Substitutions in a minibinder against prefoldin subunit 2

The target is prefoldin subunit 2: MSNTSSGKGTKSKSNEEVFAGFQTLRNEQRQLANKISELEMDLNEHKIVIETLQAVEPKRKCFRMIGGVLVERTVAEILPELETNLERLPSAIQTLNEQLAHKGQEINDYIEKHDIRVQRGAQQPTEAPSQDSPNAKSNVLVASG

The starting design is a minibinder: QSFAEALEEVLRRFEGRRVPRVFVLRRPGFELAPYRYRGRPSFIVVGPPDIDEDDEEERARLLDEILEALEEAARQ

Predicted starting complex, target first:
């Protein structure tokens, strides 16, 4: 099957469509990585808050904002809720890590299927100014097809 | 207006801002123990041990201290 076509069919795509597909996959990979990082920060902040509240008398009155509404609680009532949230975060992070690994494999398969390589002199306009290597031209992606 | 309702009005002004989310109020003097914003937890305000909720002057002072801390943090 050839890669020549007007961007239709299962096996023939223009170089423009191949590049777009590759960039879509890379963007999805970045979004997953960013979300994982966000949840890891959330996990660390929950640990800090729980430690602080554990040092406070359990009967102390607290006000907790939920959905823009402040409700009255005690420290003893808030701690279990925070601990439950903390316990759920590792599972959510693990799920996203599995998705990230799968996305990485999708990207590798896409590279192999379309013979995409990091090459110089290819006909792609991805010579981005933010290529930061000292020899940035060697980082230009090339889609074959 | 209850203390919770007044506190809610103050906190809503900062809900999307990068400000501390946990406050521990103490006596004498009000000690704030802010945490970094980065998360999802809604605000948590731990009141002082002996607050008289019917004392409007004390409630106003607590709210002013929280507001001042939030305004200062939001300037960063």
């Amino acid at each position: 099957m050839s890669n020549t076509s007007s961007g239709k069919g299962t096996k023939s795509k223009s170089n423009e469509e191949v590049f777009a597909g590759f960039q879509t996959l890379r963007n999805e990979q970045r979004q997953l990585a960013n979300k994982i990082s966000e949840l890891e920060m959330d996990l660390n902040e929950h640990k800090i808050v729980i430690e602080t509240l554990q040092a406070v008398e359990p009967k102390r009155k607290c006000f907790r904002m939920i959905g823009g509404v402040l409700v009255e609680r005690t420290v003893a009532e808030i701690l279990p809720e925070l601990e439950t949230n903390l316990e759920r975060l590792p599972s959510a992070i693990q799920t996203l890590n599995e998705q990230l690994a799968h996305k990485g494999q999708e990207i590798n398969d896409y590279i192999e299927k379309h013979d995409i390589r990091v090459q110089r002199g290819a006909q792609q306009p991805t010579e981005a100014p933010s290529q930061d290597s000292p020899n940035a031209k060697s980082n230009v992606l090339v889609a074959s097809g | 207006q209850s203390f919770a309702e007044a506190l809610e009005e103050v906190l809503r002004r900062f809900e999307g801002r990068r400000v501390p989310r946990v406050f521990v109020l103490r006596r004498p003097g009000f000690e704030l123990a802010p945490y970094r914003y980065r998360g999802r937890p809604s605000f948590i305000v731990v009141g002082p041990p002996d607050i008289d909720e019917d004392d409007e002057e004390e409630r106003a002072r607590l709210l002013d201290e929280i507001l001042e801390a939030l305004e200062e943090a939001a300037r960063q």

All structures and binding outcomes here are computer predictions, not measurements.

Against the starting design, Y35K with F43Y is predicted to leave a far poorer binder. Originally, the binder's Tyr35 rests on target Ile48, while its Phe43 pairs backbones with target Met65 and lies against that side chain. The model cannot place the variant reliably, so either the lost ring at 35 or the added hydroxyl at 43 could be responsible.

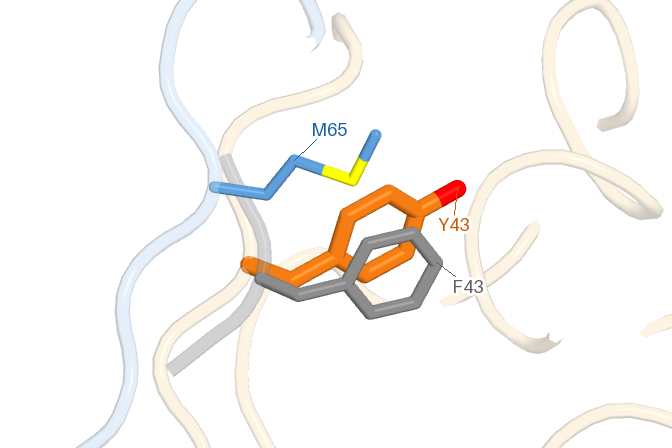
F43Y beside target Met65, with the old side chain gray, the new one orange and the target blue. Throughout, dashed lines are the polar contacts of just the one model drawn; the discussion ignores those that don't recur across predictions.

In the presence of R36Q and I44P, predicted binding is greatly diminished, with no dependable pose. Binder Arg36 only grazes target Glu45, but binder Ile44 nestles among the target's Arg64, Ile78 and Leu82. Proline lacks an amide hydrogen and suits strands poorly, making it the likelier cause.

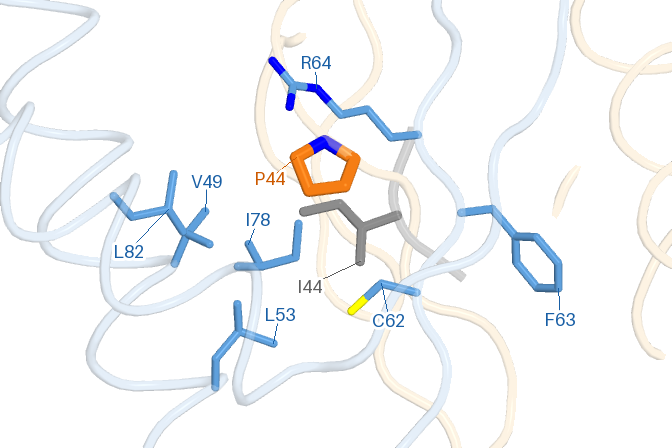
I44P among target Leu53, Arg64, Ile78 and Leu82.

Computationally, the binder carrying A4L, L11F and R36N compares very unfavorably with the starting design. In the binder's first helix, Ala4 meets target Phe63 and Leu11 meets target Met65. Larger side chains may crowd this face, although the variant's position is too uncertain to tell.

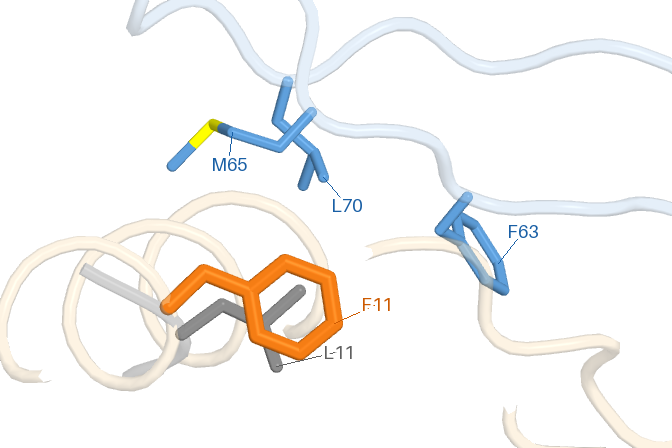
L11F near target Phe63, Met65 and Leu70.

The prediction for F3M with A4M places it far below the starting design, without a trustworthy pose. Both binder positions originally lie against target Phe63. Two flexible methionines may fit that ring less well than an aromatic partner and a small neighbor.

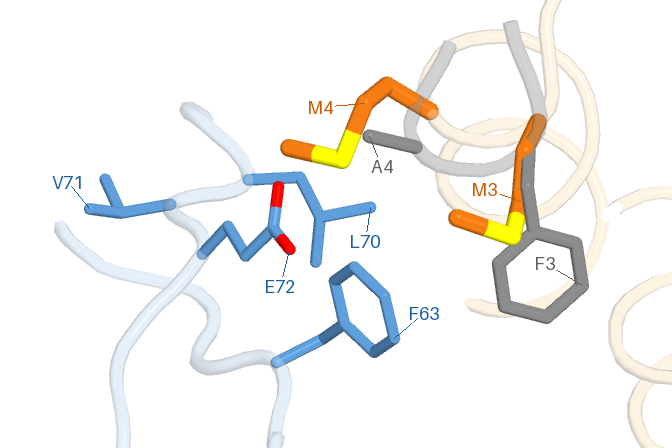
A4M and F3M near target Phe63 and Leu70.

Together, R36K, R38K and P49Q are a predicted loss for binding. In the binder's loops, Arg38 initially leans on target Met41 and Glu45, and Pro49 on target Arg60. Charge is conserved, so arginine's shape or proline's rigidity may matter, but no reliable complex emerges to distinguish them.

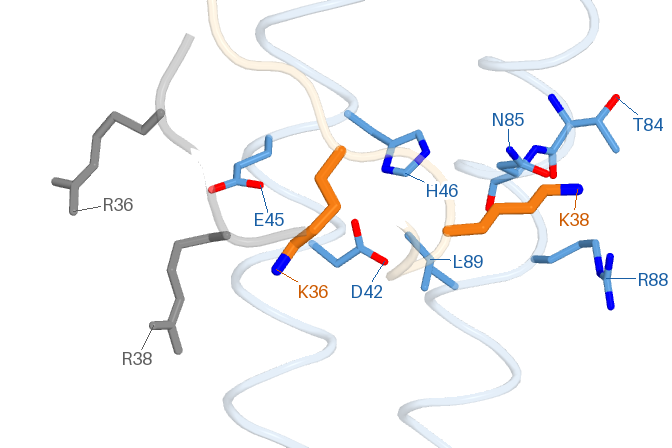
R38K and R36K, overlaid on the earlier pose, near target Asp42, Glu45 and Arg88.

The F3Y and P49L variant is also built from the starting design, and is modelled as much the weaker binder. A hydroxyl is added to the binder ring that meets target Phe63, and the loop beside target Arg60 loses its proline. Placement is again uncertain, leaving the cause open.

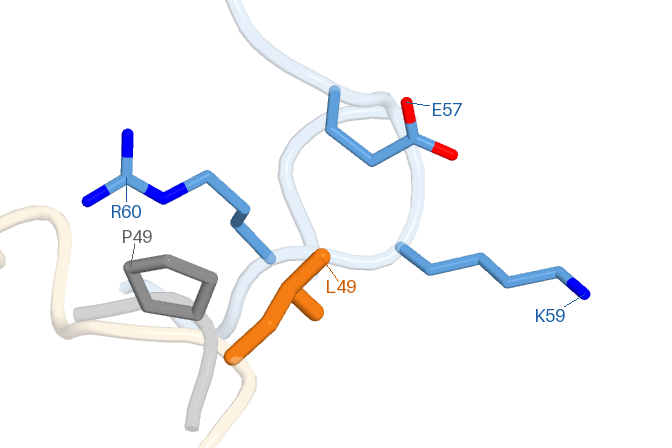
P49L near target Glu57, Lys59 and Arg60.

Against the starting design, E8R with G47L is predicted to leave a better binder. Binder Arg8 keeps the glutamate's contact with target Leu70 but moves its hydrogen bond from that residue's backbone to Gly68's, a bond that binder Arg12 loses. Binder Leu47 preserves the glycine's backbone bonds to target Arg60 and Lys61 and adds a side chain against Lys61 and Phe63. This extra nonpolar contact plausibly helps, though neither substitution is tested alone. The variant becomes the working design.

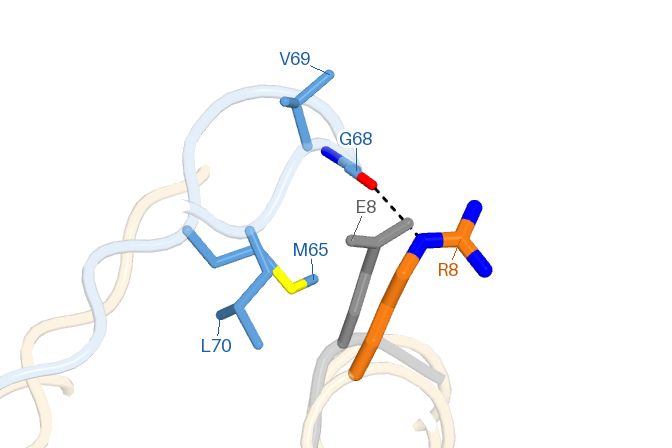
E8R beside target Gly68 and Leu70.

With L7H and L11R present, predicted binding falls sharply, and no convincing pose remains. The binder's two leucines had covered target Phe63, Leu70 and Met65. Polar and charged replacements probably suit this hydrophobic patch poorly.

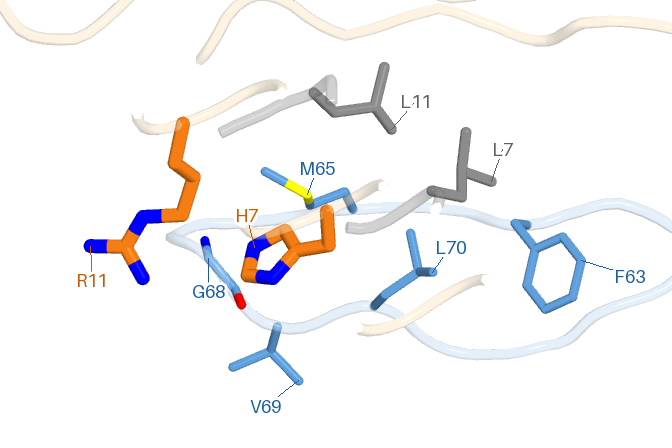
L7H and L11R, overlaid on the earlier pose, near target Phe63, Met65 and Leu70.

Computationally, the binder carrying E15M and L47F compares unfavorably with the working design. Binder Met15 still touches target Met65 but lacks the glutamate's hydrogen bond to target Gly68. Binder Phe47 keeps all the leucine's partners, so the contacts leave the cause unclear, although a rigid ring may fit less comfortably.

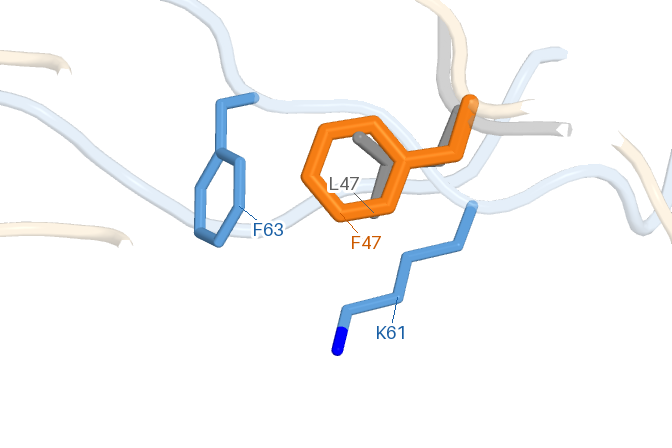
L47F against target Lys61 and Phe63.

The model places A33N with R40K above the working design. Both are strand positions that only skim the target: binder residue 33 approaches Val49 as well as Thr52, and residue 40 shifts from Gly67 toward Ile66. Such faint contacts do not explain the gain. Both substitutions are carried forward.

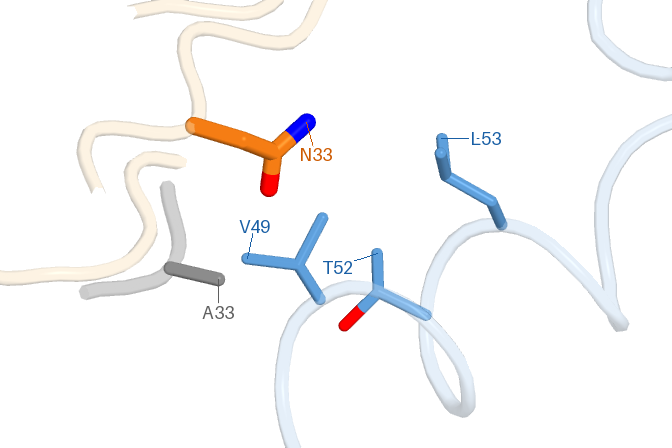
A33N near target Val49, Thr52 and Leu53, with the old binder overlaid on the new pose.

Together, E15A, Y37D and L47M are a predicted gain for binding. Binder Tyr37 had rested on target Ile66 and Asn85. Asp37 keeps the Ile66 contact, hydrogen-bonds to Asn85 and forms a salt bridge with target Arg64, although binder Arg38 now sits near that same positive charge. Binder Met47 retains the leucine's contacts, while Ala15 lets go of the target, suggesting that the glutamate's bond is dispensable. The salt bridge is an attractive but unisolated explanation. All three enter the working design.

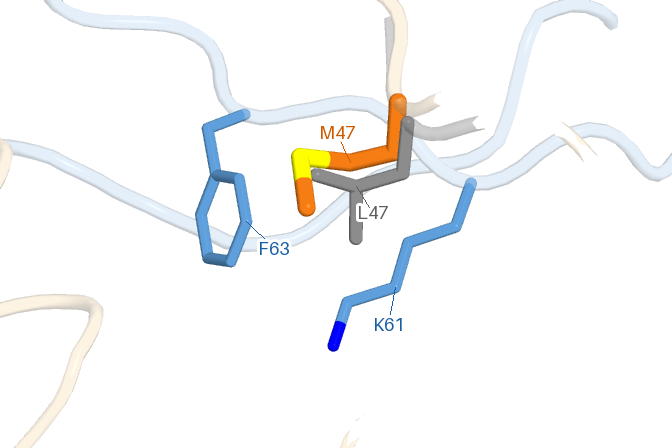
L47M against target Lys61 and Phe63.

The A15E and F43Y variant, built from this working design, is modelled as much the weaker binder. Binder Glu15 and Tyr43 both gain side-chain contact with target Met65, and the backbone pairing at 43 survives. However, binder Asp37 loses target Ile66 and Asn85, and binder Arg36 loses target Asp42. Added bulk around Met65 may disturb the neighboring strand.

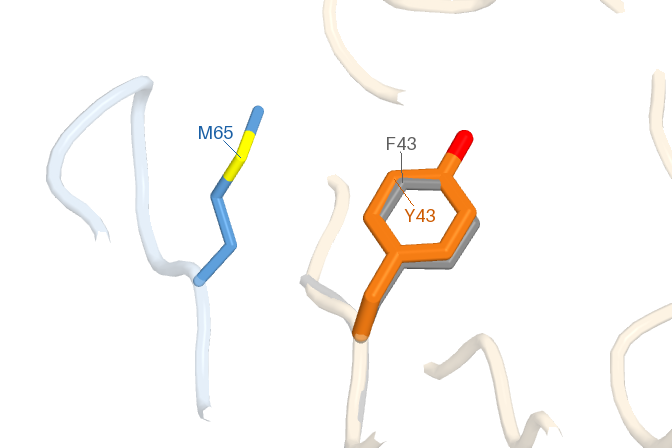
F43Y beside target Met65.

Against the working design, S42A with P49E is predicted to leave a far poorer binder. Binder Ala42 only brushes target Ile66, on which the serine had rested. Binder Glu49 still meets target Arg60 but lies near Glu57, where like charges probably repel. Binder Gly29, Glu31 and Asn33 also lose their respective holds on target Arg60, Thr52 and Val49.

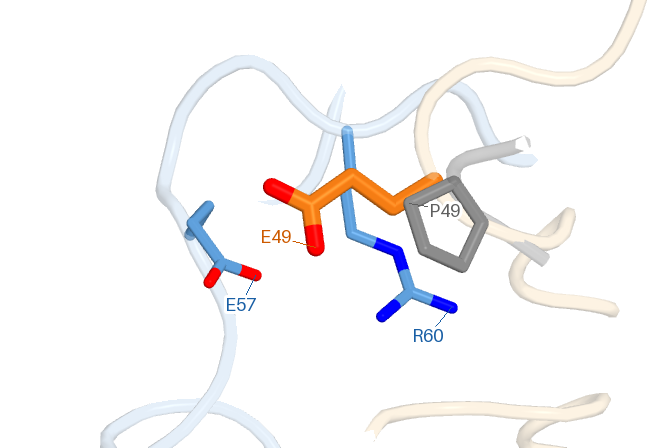
P49E between target Glu57 and Arg60.

In the presence of G29E and F43M, predicted binding is greatly diminished. Binder Gly29 had offered a backbone hydrogen bond to target Arg60, and Phe43 had paired with target Met65. The loop may need glycine's flexibility, or the strand its ring; without a credible pose, neither can be singled out.

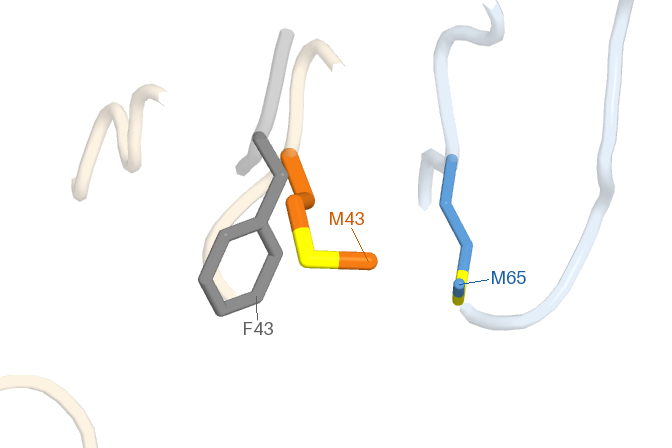
F43M beside target Met65.

Computationally, the binder carrying P41V and P49E compares unfavorably with the working design, and its pose shifts. Binder residue 41 moves from the fringe of target Met65, Ile66 and Gly67 to that of Glu45, His46 and Val49. Binder Glu49 again approaches target Glu57, and the contacts of binder residues 29, 31 and 33 again disappear. The repetition casts suspicion on P49E, though it never appears alone.

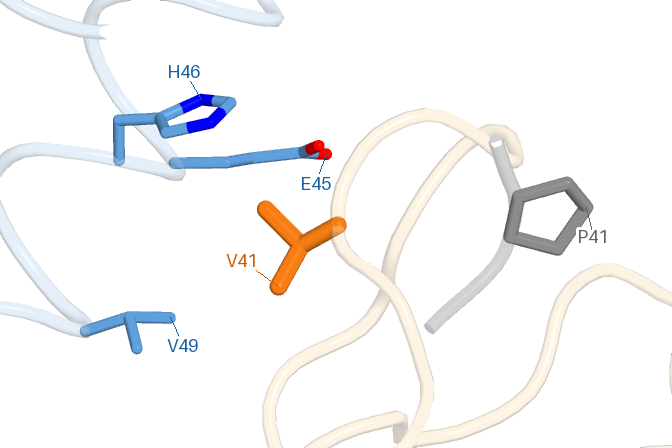
P41V near target Glu45, His46 and Val49, with the old binder overlaid on the new pose.

The prediction for L25V with K40R places it below the working design. Binder Leu25 has no consistent target contact, and valine only grazes Arg60. Binder Lys40, by now settled against target Ile66 and Gly67, keeps only Ile66 as arginine. Binder Arg38 nears the like charge of target Arg88, and binder residues 29, 31 and 33 lose their contacts. The result fits a preference for lysine at 40 without isolating it.

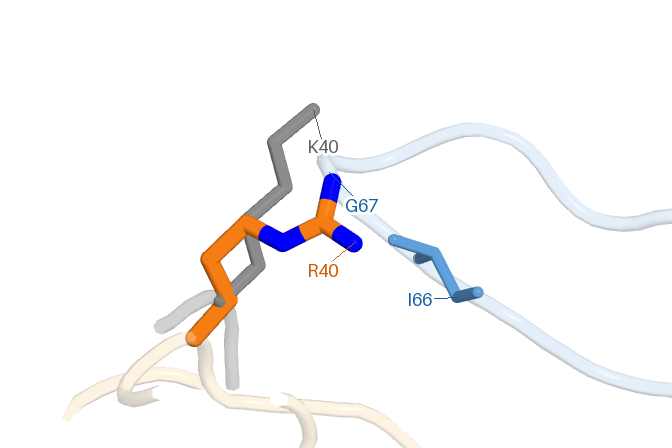
K40R beside target Ile66 and Gly67.

The best design overall, predicted with a confident interface to bind far better than the start, carries E8R, E15A, A33N, Y37D, R40K and G47M: QSFAEALREVLRRFAGRRVPRVFVLRRPGFELNPYRDRGKPSFIVVMPPDIDEDDEEERARLLDEILEALEEAARQ

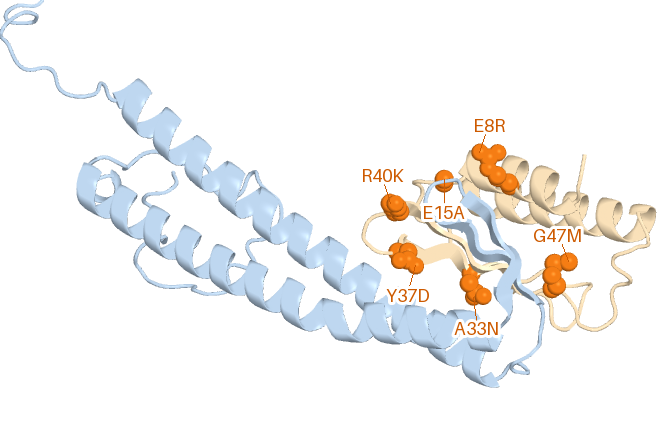
The final complex, with the target pale blue, the binder pale orange and the substituted side chains as orange spheres.

The predictions favor a binder that pairs its backbone, through positions 43, 45 and 47, with the target strand from Lys61 to Met65. Hydrophobic side chains surround this pairing: binder Phe3, Leu7 and Leu11 cover target Phe63, Leu70 and Met65, while binder Ile44 reaches target Leu53, Ile78 and Leu82. Position 47 appears to suit leucine or methionine, laid against target Lys61 and Phe63.

Around this core, the favored design has Asp37 facing target Arg64 and Asn85, Arg8 bonding to the backbone of target Gly68, and Lys40 and Ser42 against target Ile66. Its Arg18 forms salt bridges with target Asp42 and Glu45, and its Glu53 with target Lys61. Binder Gly29, Phe43 and Pro49 are best retained, since every variant replacing them is predicted to fare worse. The predictions also discourage polar residues or extra bulk on the helix's hydrophobic face, proline within the pairing strand, and negative charge near target Glu57. Because every variant combines substitutions, each of these preferences remains an inference.